Scientist: The target is an aldo/keto reductase from an unclassified Phascolarctobacterium, and the binder is a nanobody.
Target sequence: MEKYQFGFGCMRLPLLNADDVTSFDFAKTEQLFDAYLNFGFTYFDTAYTYHGYQCEKAVRKALVERHPRSAFELATKMPLRDFKDTADLETIFNEQRTNCGVDYFDYYLLHNMGTNVYEKCRKYGAFDFIAAKI
Starting nanobody: DVQLVESGGGLVQPGGSLRLSCAASGDIKFNGDPGWYRQAPGKQRELVATINRIGSTDYADSVKGRFTISRDNAKNTVYLQMNSLRPEDTAVYYCNAERYLIGDDYVDYWGQGTLVTVSS

Predicted starting complex, target first:
């Protein structure tokens, strides 16, 4: 049997104040995450830069700290604008694990790949880095 | 009302030092890669230095080893320490900061600039 995957995108989590992208409404966010899981879906998608660099921490609080690790799949993304050298790749990846409160990600994606960052990725080994972390 | 405010410019002799500061007024936070740019008379604005949120830096070749960018997240301030100044460093120096909106979108903010003159 083939299963269609649905993902919970964490780019637009509920906010208490629409003018502050970090003003998470955790009560609503927890309700949405719990409902999503109760319907049998498991995939959550976040990124380093979402919500002013605070989304991964919000996902930790609302999802990771409240559910067994086996209950969900978590994806985050390599921030292609933010790294400046090869050493940054490991430093940022470790920060993301800490931000999300996980030992591993089920997926680690290239965030906003385009021609403007492609040569940077080749120069600093971003493709080899992400292949080693899969 | 939100503004970036540069300070620390002035007249200095060759070989001297200046420290520029850029502070946000209002509710801007340095979420992305803030940086310093400069524009000399008759020239295009050029990148001087940027710093990411984990402290990694990038410099124009012309200033490497002489200039140091740093940030103080608690004060929402970015600094440029300029040592061994040369007449060629004479320019208006601009602070740039990015404010992330929801998702991947962002807005650039620019300061009004601070003049650095290196002359005997």
All the structures and binding effects we discuss are computed predictions, and none has been measured. Residues are numbered sequentially along each chain. The first step puts two mutations in the binder's CDR2, R53Y and T57D. How does it fare?

Colleague: Predicted binding is far weaker, so the baseline stays as it is. In the baseline, the binder's R53 lies against the target's Y53 and forms a salt bridge with E95, while T57 only grazes K84. With both mutations, the model no longer settles on a clear placement, so there are no new contacts to trust. One likely factor is charge: tyrosine can still stack on an aromatic ring, but it cannot pair with E95. The step doesn't separate that loss from any effect of T57D.

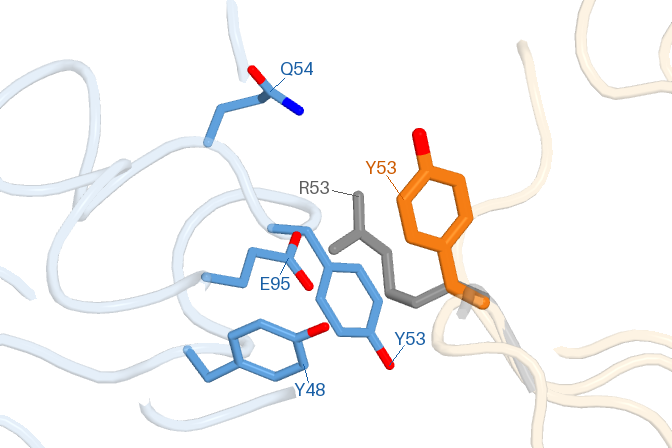
R53Y laid onto the earlier design's pose, with the old side chain in gray, the new one in orange and target residues Y48, Y53, Q54 and E95 in blue. Throughout, dashed lines are the polar contacts of just the one model drawn; the description keeps to bonds found in a majority of the models.

Scientist: The next step moves to CDR3, with Y100I and D104Y together. What happens to the baseline?

Colleague: It is kept, because predicted binding is weaker with this pair. Y100 sits against the target's T49 and Y53 and hydrogen-bonds to R81. I100 keeps the first two contacts but loses the third, as a purely hydrocarbon side chain must. D104 starts out hydrogen-bonded to H111 and N112, whereas Y104 leaves both and leans on R12. The loss of polar partners at both positions probably matters, though the shares can't be divided.

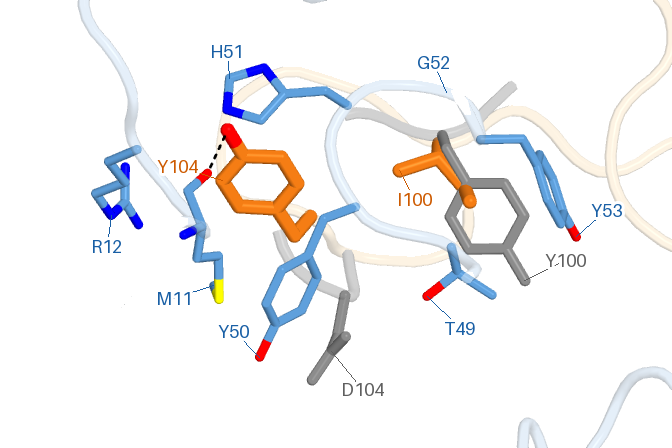
Y100I and D104Y beside target residues M11, R12, T49, Y50, H51, G52 and Y53.

Scientist: Now four mutations at once: I51V, N52V and T57I in CDR2, plus Y100L in CDR3. What is the outcome?

Colleague: Predicted binding drops by a large margin, and none of the four is carried forward. The complex has no well-defined arrangement, so the new side chains can't be assigned contacts. Before the change, N52 hydrogen-bonds to D88 and to the backbone of D82 while lying against K84, and Y100 holds T49, Y53 and R81. I51 and T57 make only slight contact with K84. Valine at 52 and leucine at 100 can't form side-chain hydrogen bonds, which may be part of the problem, but no single mutation can be blamed.

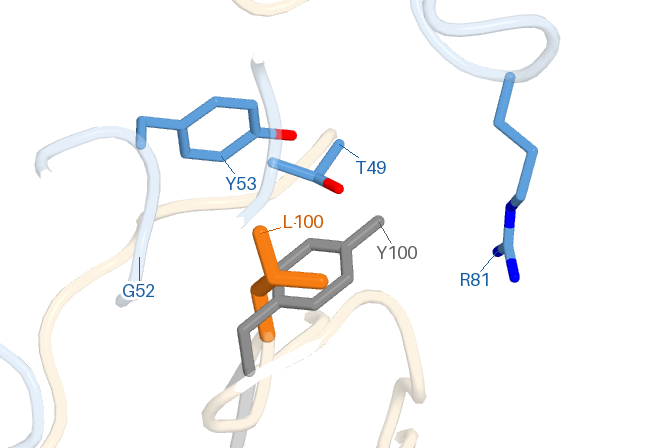
Y100L beside target residues T49, G52, Y53 and R81.

Scientist: What about a bulkier set: G32Y in CDR1, N52W in CDR2, and G103V with Y106W in CDR3?

Colleague: Far weaker predicted binding again, and the baseline doesn't move. G32 has a light touch on the target's Y53, and G103 is similarly close to M11, T49 and Y50. N52 has its polar links to D82 and D88, and Y106 rests on R81. The modelled complex loses its defined placement when all four change. Added bulk is a plausible cause, since two glycines and an asparagine all become much larger, but the step doesn't show which one does the damage.

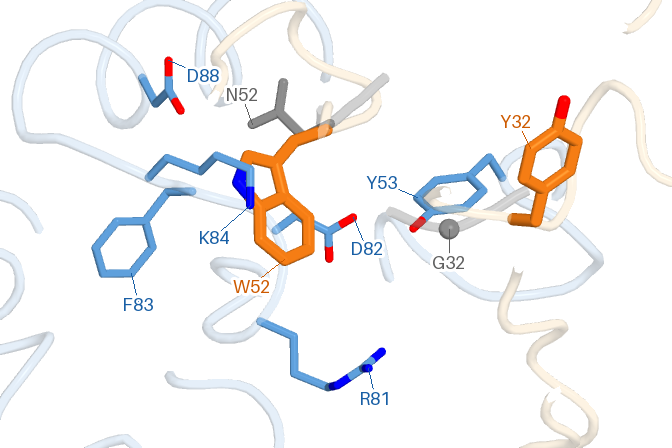
G32Y and N52W laid onto the earlier design's pose, beside target residues Y53, R81, D82, F83, K84 and D88.

Scientist: The following step reverses a charge in CDR1 with D33R and trims CDR2 with S56G. Where does that leave us?

Colleague: With the same baseline, since predicted binding is far weaker. D33 forms a salt bridge with the target's K84, although it also sits near the like-charged D82. R33 gives up the salt bridge and ends up close to R81, another positive charge. S56 normally touches K84 and hydrogen-bonds to D88, while G56 has only a faint contact with K84. Nearby, T50 loses its hydrogen bond to K84 and N52 no longer rests on it. Charge repulsion probably contributes, alongside the lost serine.

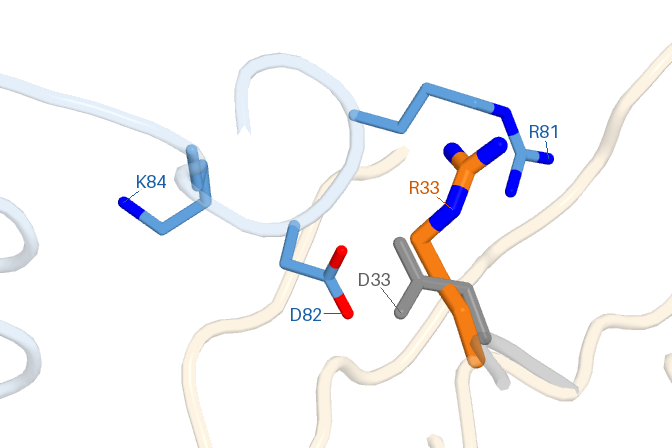
D33R beside target residues R81, D82 and K84.

Scientist: Next come D33E in CDR1 and R99V, L101F and D105E in CDR3. Does the baseline change?

Colleague: Yes. Predicted binding is stronger, and all four mutations are carried forward. E33 keeps the salt bridge with K84, and the close approach to D82 is no longer listed. L101 merely brushes V21, but F101 has backbone-to-backbone hydrogen bonds with H51 and G52. Positions 99 and 105 have no steady target contact before or after. Keeping the negative charge at 33 while easing repulsion from D82 may help, but the gain belongs to the group.

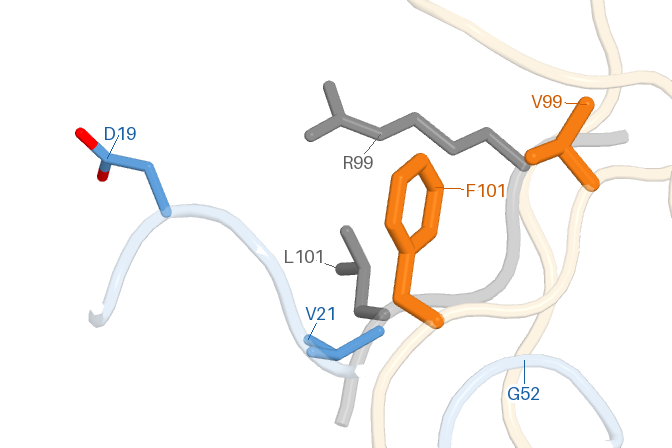
R99V and L101F beside target residues D19, V21 and G52.

Scientist: From that new baseline, the step is S56T in CDR2 with F101G in CDR3. How does the pair do?

Colleague: Predicted binding is stronger again, so T56 and G101 join the baseline. S56 already touches K84 and hydrogen-bonds to D88. T56 keeps both and also rests against D88, plausibly through its extra methyl group. At 101, the backbone hydrogen bonds with H51 and G52 survive the removal of the whole phenylalanine side chain, so those bonds don't depend on the ring. How much each mutation adds is unresolved.

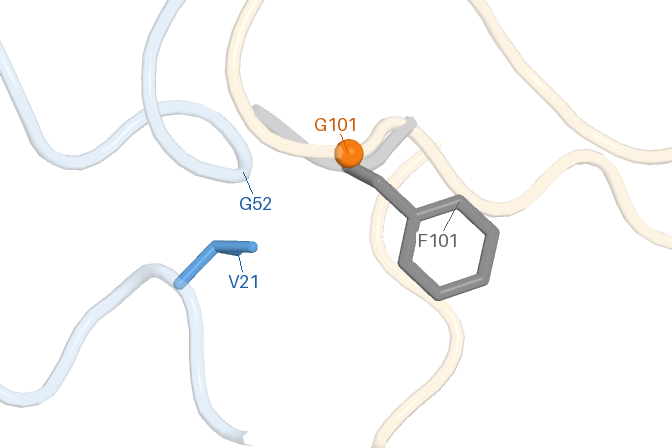
F101G beside target residues V21 and G52.

Scientist: Two more CDR3 mutations follow, Y100Q and V107T. What do they do?

Colleague: Predicted binding is about the same, and the baseline is retained without them. Q100 still lies against T49 and Y53, but its hydrogen bond to R81 is gone, and neighbouring Y106 loses its own bond to R81. V107 has no steady target contact, and neither does T107. The contacts alone would suggest a loss, so they don't explain the level result. An offsetting effect from V107T is possible but not shown.

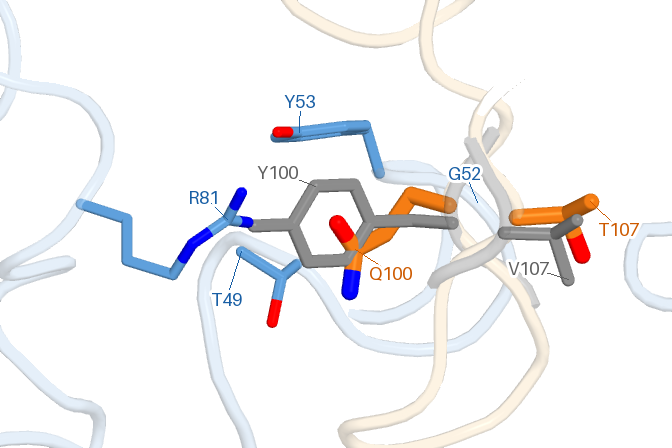
Y100Q and V107T, with target residues T49, G52, Y53 and R81.

Scientist: Then T56S returns CDR2 to serine, and Y106V changes CDR3. What is predicted?

Colleague: Weaker binding, so T56 and Y106 stay. S56 keeps the touch on K84 and the hydrogen bond to D88 but gives up the threonine's packing against D88. Y106 both lies on R81 and hydrogen-bonds to it, and V106 has no steady contact at all. The binder's R53 gains a hydrogen bond and packing with the target's Y48, yet that doesn't rescue the design. Valine is smaller and lacks the hydroxyl, which probably accounts for the lost hold on R81.

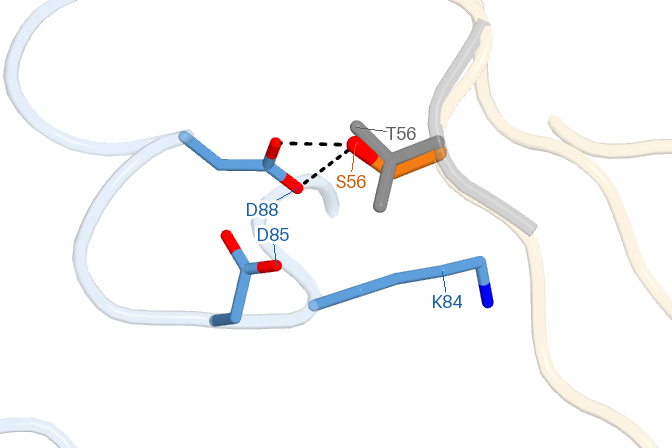
T56S beside target residues K84, D85 and D88.

Scientist: The next step has E33G in CDR1 and Y100L in CDR3. Is the baseline replaced?

Colleague: No, predicted binding is far weaker. E33 has its salt bridge with K84, and G33 has no steady target contact. L100 still covers T49 and Y53 but can't hydrogen-bond to R81. The backbone bonds from G101 to H51 and G52 also disappear. Removing the negative charge facing K84 is a likely part of the damage, though Y100L changes at the same time.

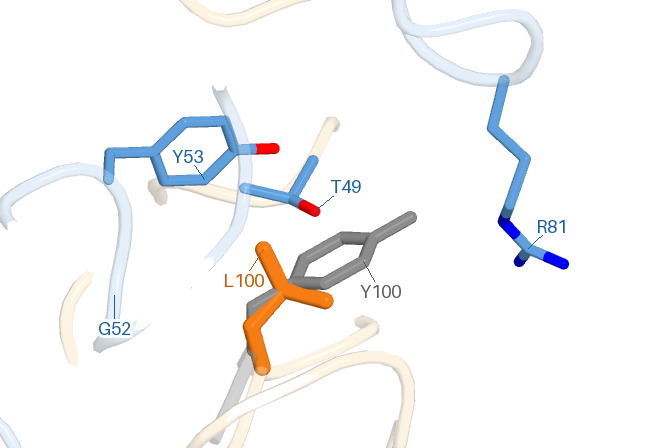
Y100L beside target residues T49, G52, Y53 and R81.

Scientist: Now two neighbouring CDR3 residues both become serine, Y100S and G101S. What follows?

Colleague: A large fall in predicted binding, and neither serine is kept. Y100 gives up T49, Y53 and R81, leaving S100 with a passing contact to G52. G101 loses its backbone bonds to H51 and G52, and S101 only skims V21. Elsewhere, E33 now also lies against K84 and R53 reaches Y48, but those gains don't compensate. Serine is probably too small to replace tyrosine's reach, while the separate effect of G101S is unknown.

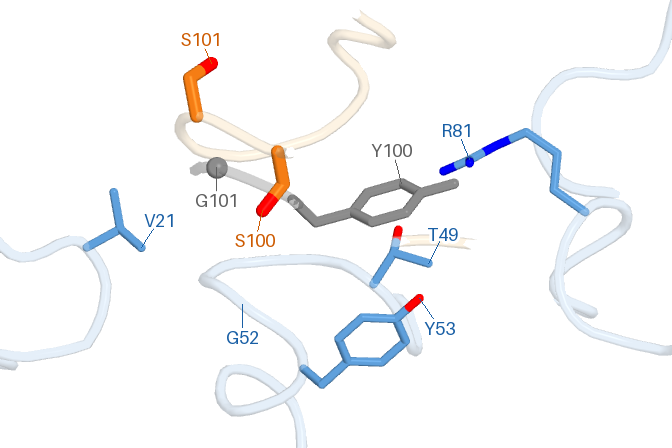
Y100S and G101S beside target residues V21, T49, G52, Y53 and R81.

Scientist: What if E98L and Y106I, both in CDR3, are made together?

Colleague: Predicted binding is weaker, so the baseline remains. E98 forms a salt bridge with the target's R81, and L98 has no steady contact. I106 still rests on R81 but loses tyrosine's hydrogen bond to it, and Y100 loses its hydrogen bond to the same arginine. R53 gains contact with Y48 here too. Replacing charged and polar groups around R81 with hydrocarbon ones fits the decline, without showing which mutation costs more.

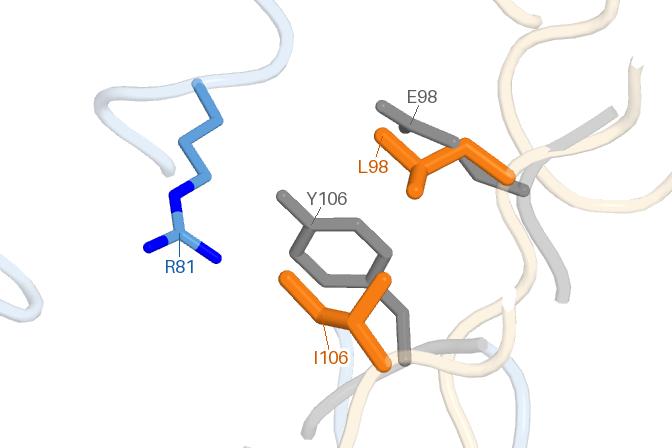
E98L and Y106I beside target residue R81.

Scientist: The next set is T56L and D58Q in CDR2, with D104T and Y106D in CDR3. What comes of it?

Colleague: Predicted binding is far weaker, and the set is dropped. The model gives no reliable placement for it. In the baseline, T56 touches K84 and D88 and hydrogen-bonds to D88, D58 lies against K84, D104 contacts and hydrogen-bonds to N112, and Y106 holds R81. The set removes T56's hydroxyl and two negative charges, and Y106D puts a small acid in place of an aromatic ring. Losing so many matched groups may undermine the pose, but the individual effects can't be separated.

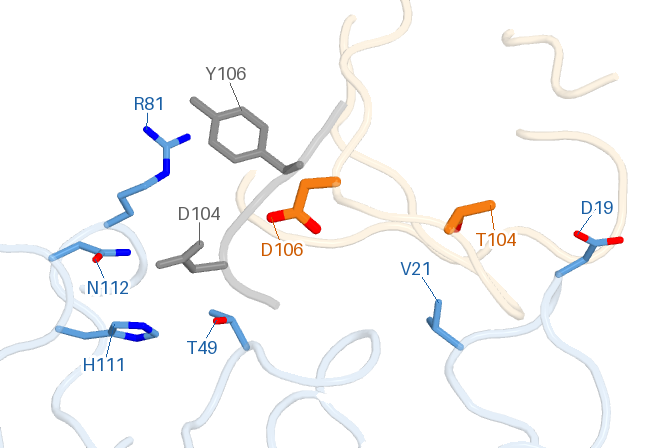
D104T and Y106D laid onto the earlier design's pose, beside target residues D19, V21, T49, R81, H111 and N112.

Scientist: Next are P34A in CDR1 and V107T in CDR3, the second of which was seen earlier with Y100Q. What is the outcome this time?

Colleague: Predicted binding is stronger, and both mutations enter the baseline. Neither position has a steady target contact before or after. Around them, R53 gains a hydrogen bond and packing with Y48, and the backbone of G103 gains a hydrogen bond to T49. Those additions fit the improvement, but the contacts don't show how the mutations produce them, or which one matters.

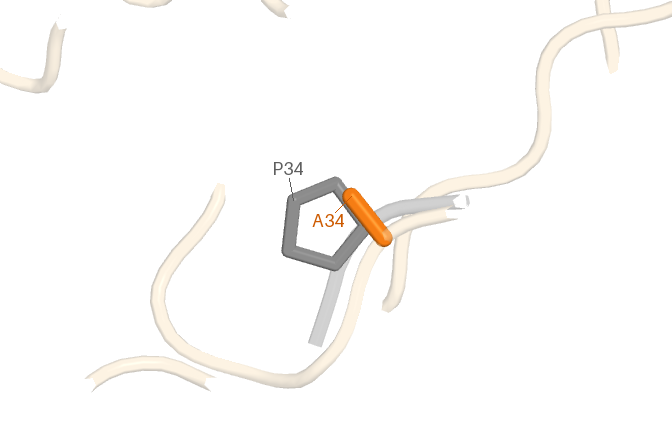
P34A, with no target residue close enough to be drawn.

Scientist: With those included, the step is G32F in CDR1 and I102A in CDR3. How does it compare?

Colleague: Less well: predicted binding is weaker, so G32 and I102 are kept. F32 gains a real contact with the target's Y53, where glycine makes only a slight one. I102 rests on R12, V21 and H51, while A102 keeps V21, H51 and the backbone bonds to H51 but drops R12. D104 gains a hydrogen bond to H111, and G103 loses its bond to T49. The smaller alanine probably fills the space less well, though the cost of G32F is not isolated.

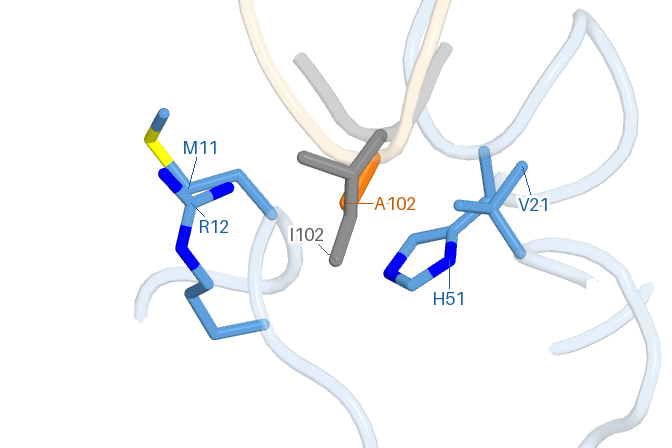
I102A beside target residues M11, R12, V21 and H51.

Scientist: What about Y100P and D104T in CDR3?

Colleague: The baseline holds, as predicted binding is weaker. P100 lies against G52 and Y53 but loses T49 and the hydrogen bond to R81. D104 hydrogen-bonds to N112, and T104 instead makes nonpolar contact with H111 and N112. The bonds from G103 to T49 and from Y106 to R81 vanish as well. Fewer polar links across CDR3 are a reasonable explanation, shared between the two mutations.

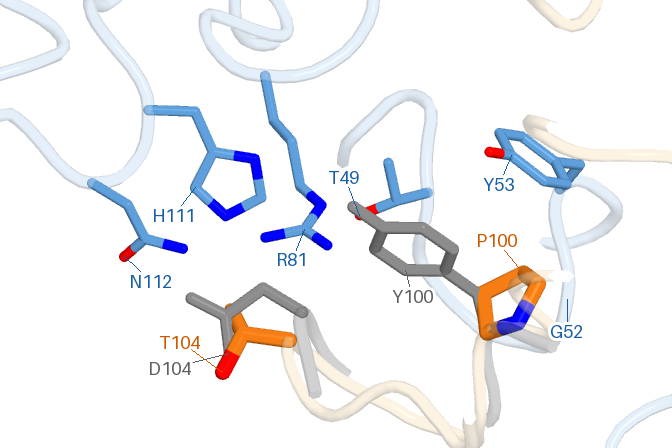
Y100P and D104T beside target residues T49, G52, Y53, R81, H111 and N112.

Scientist: And G32V with E33Q, side by side in CDR1?

Colleague: Predicted binding is far weaker, and neither is carried forward. V32 settles against the target's Y53, but N31 loses its place there. Q33 has only marginal contact with R81, D82 and K84 in place of the salt bridge with K84. D104 gains contact with H111, while G103 loses T49 and R53 comes near the like-charged K57. Glutamine is similar in size to glutamate but neutral, so the missing charge is a likely factor, with G32V as a possible contributor.

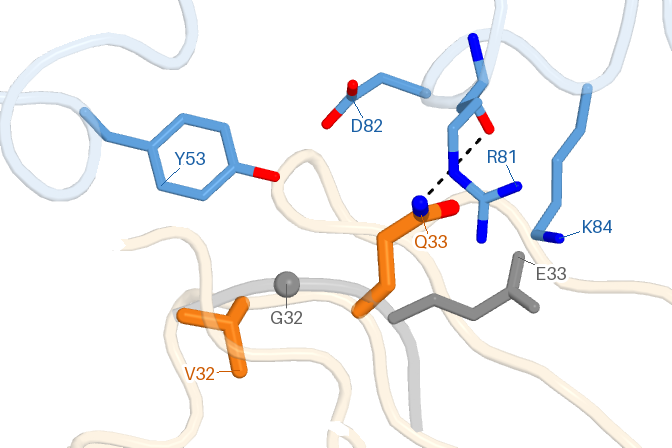
G32V and E33Q beside target residues Y53, R81, D82 and K84.

Scientist: Which design stands as the overall best?

Colleague: The baseline set by P34A and V107T, which also carries D33E, S56T, R99V, L101G and D105E. Its predicted binding is far stronger than the starting design's.
Final nanobody: DVQLVESGGGLVQPGGSLRLSCAASGDIKFNGEAGWYRQAPGKQRELVATINRIGTTDYADSVKGRFTISRDNAKNTVYLQMNSLRPEDTAVYYCNAEVYGIGDEYTDYWGQGTLVTVSS

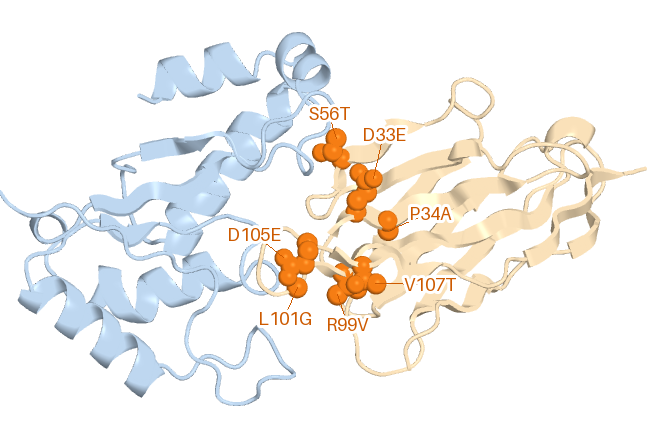
The whole final complex, target in pale blue and binder in pale orange, with side chains that differ from the start as orange spheres.

Scientist: So what does this target want from a binder?

Colleague: The predictions favor matching its charges. Position 33 wants a negative side chain facing K84: glutamate is in the best design, while arginine, glycine and glutamine all appear in far weaker ones. E98 opposite R81 and R53 opposite E95 look worth keeping for the same reason, though each is tested only once and in company.

In CDR2, position 56 favors a small side chain with a hydroxyl, threonine over serine, to meet K84 and D88. N52 is best left polar, since valine and tryptophan both occur in sets that lose a clear pose.

In CDR3, tyrosine suits 100 and 106, where it combines contact area with a hydrogen bond to R81. No replacement at either improves the prediction, although Y100Q with V107T comes out level. I102 offers useful nonpolar bulk near R12, V21 and H51, and D104 serves as a polar partner for H111 or N112. Glycine works at 101, where the backbone makes the bonds.

What to avoid is bulk at G32, where tyrosine, phenylalanine and valine all sit in weaker designs, even when they gain contact with the target's Y53. Most of these mutations are tested in groups, so each lesson is a lead rather than a proven rule.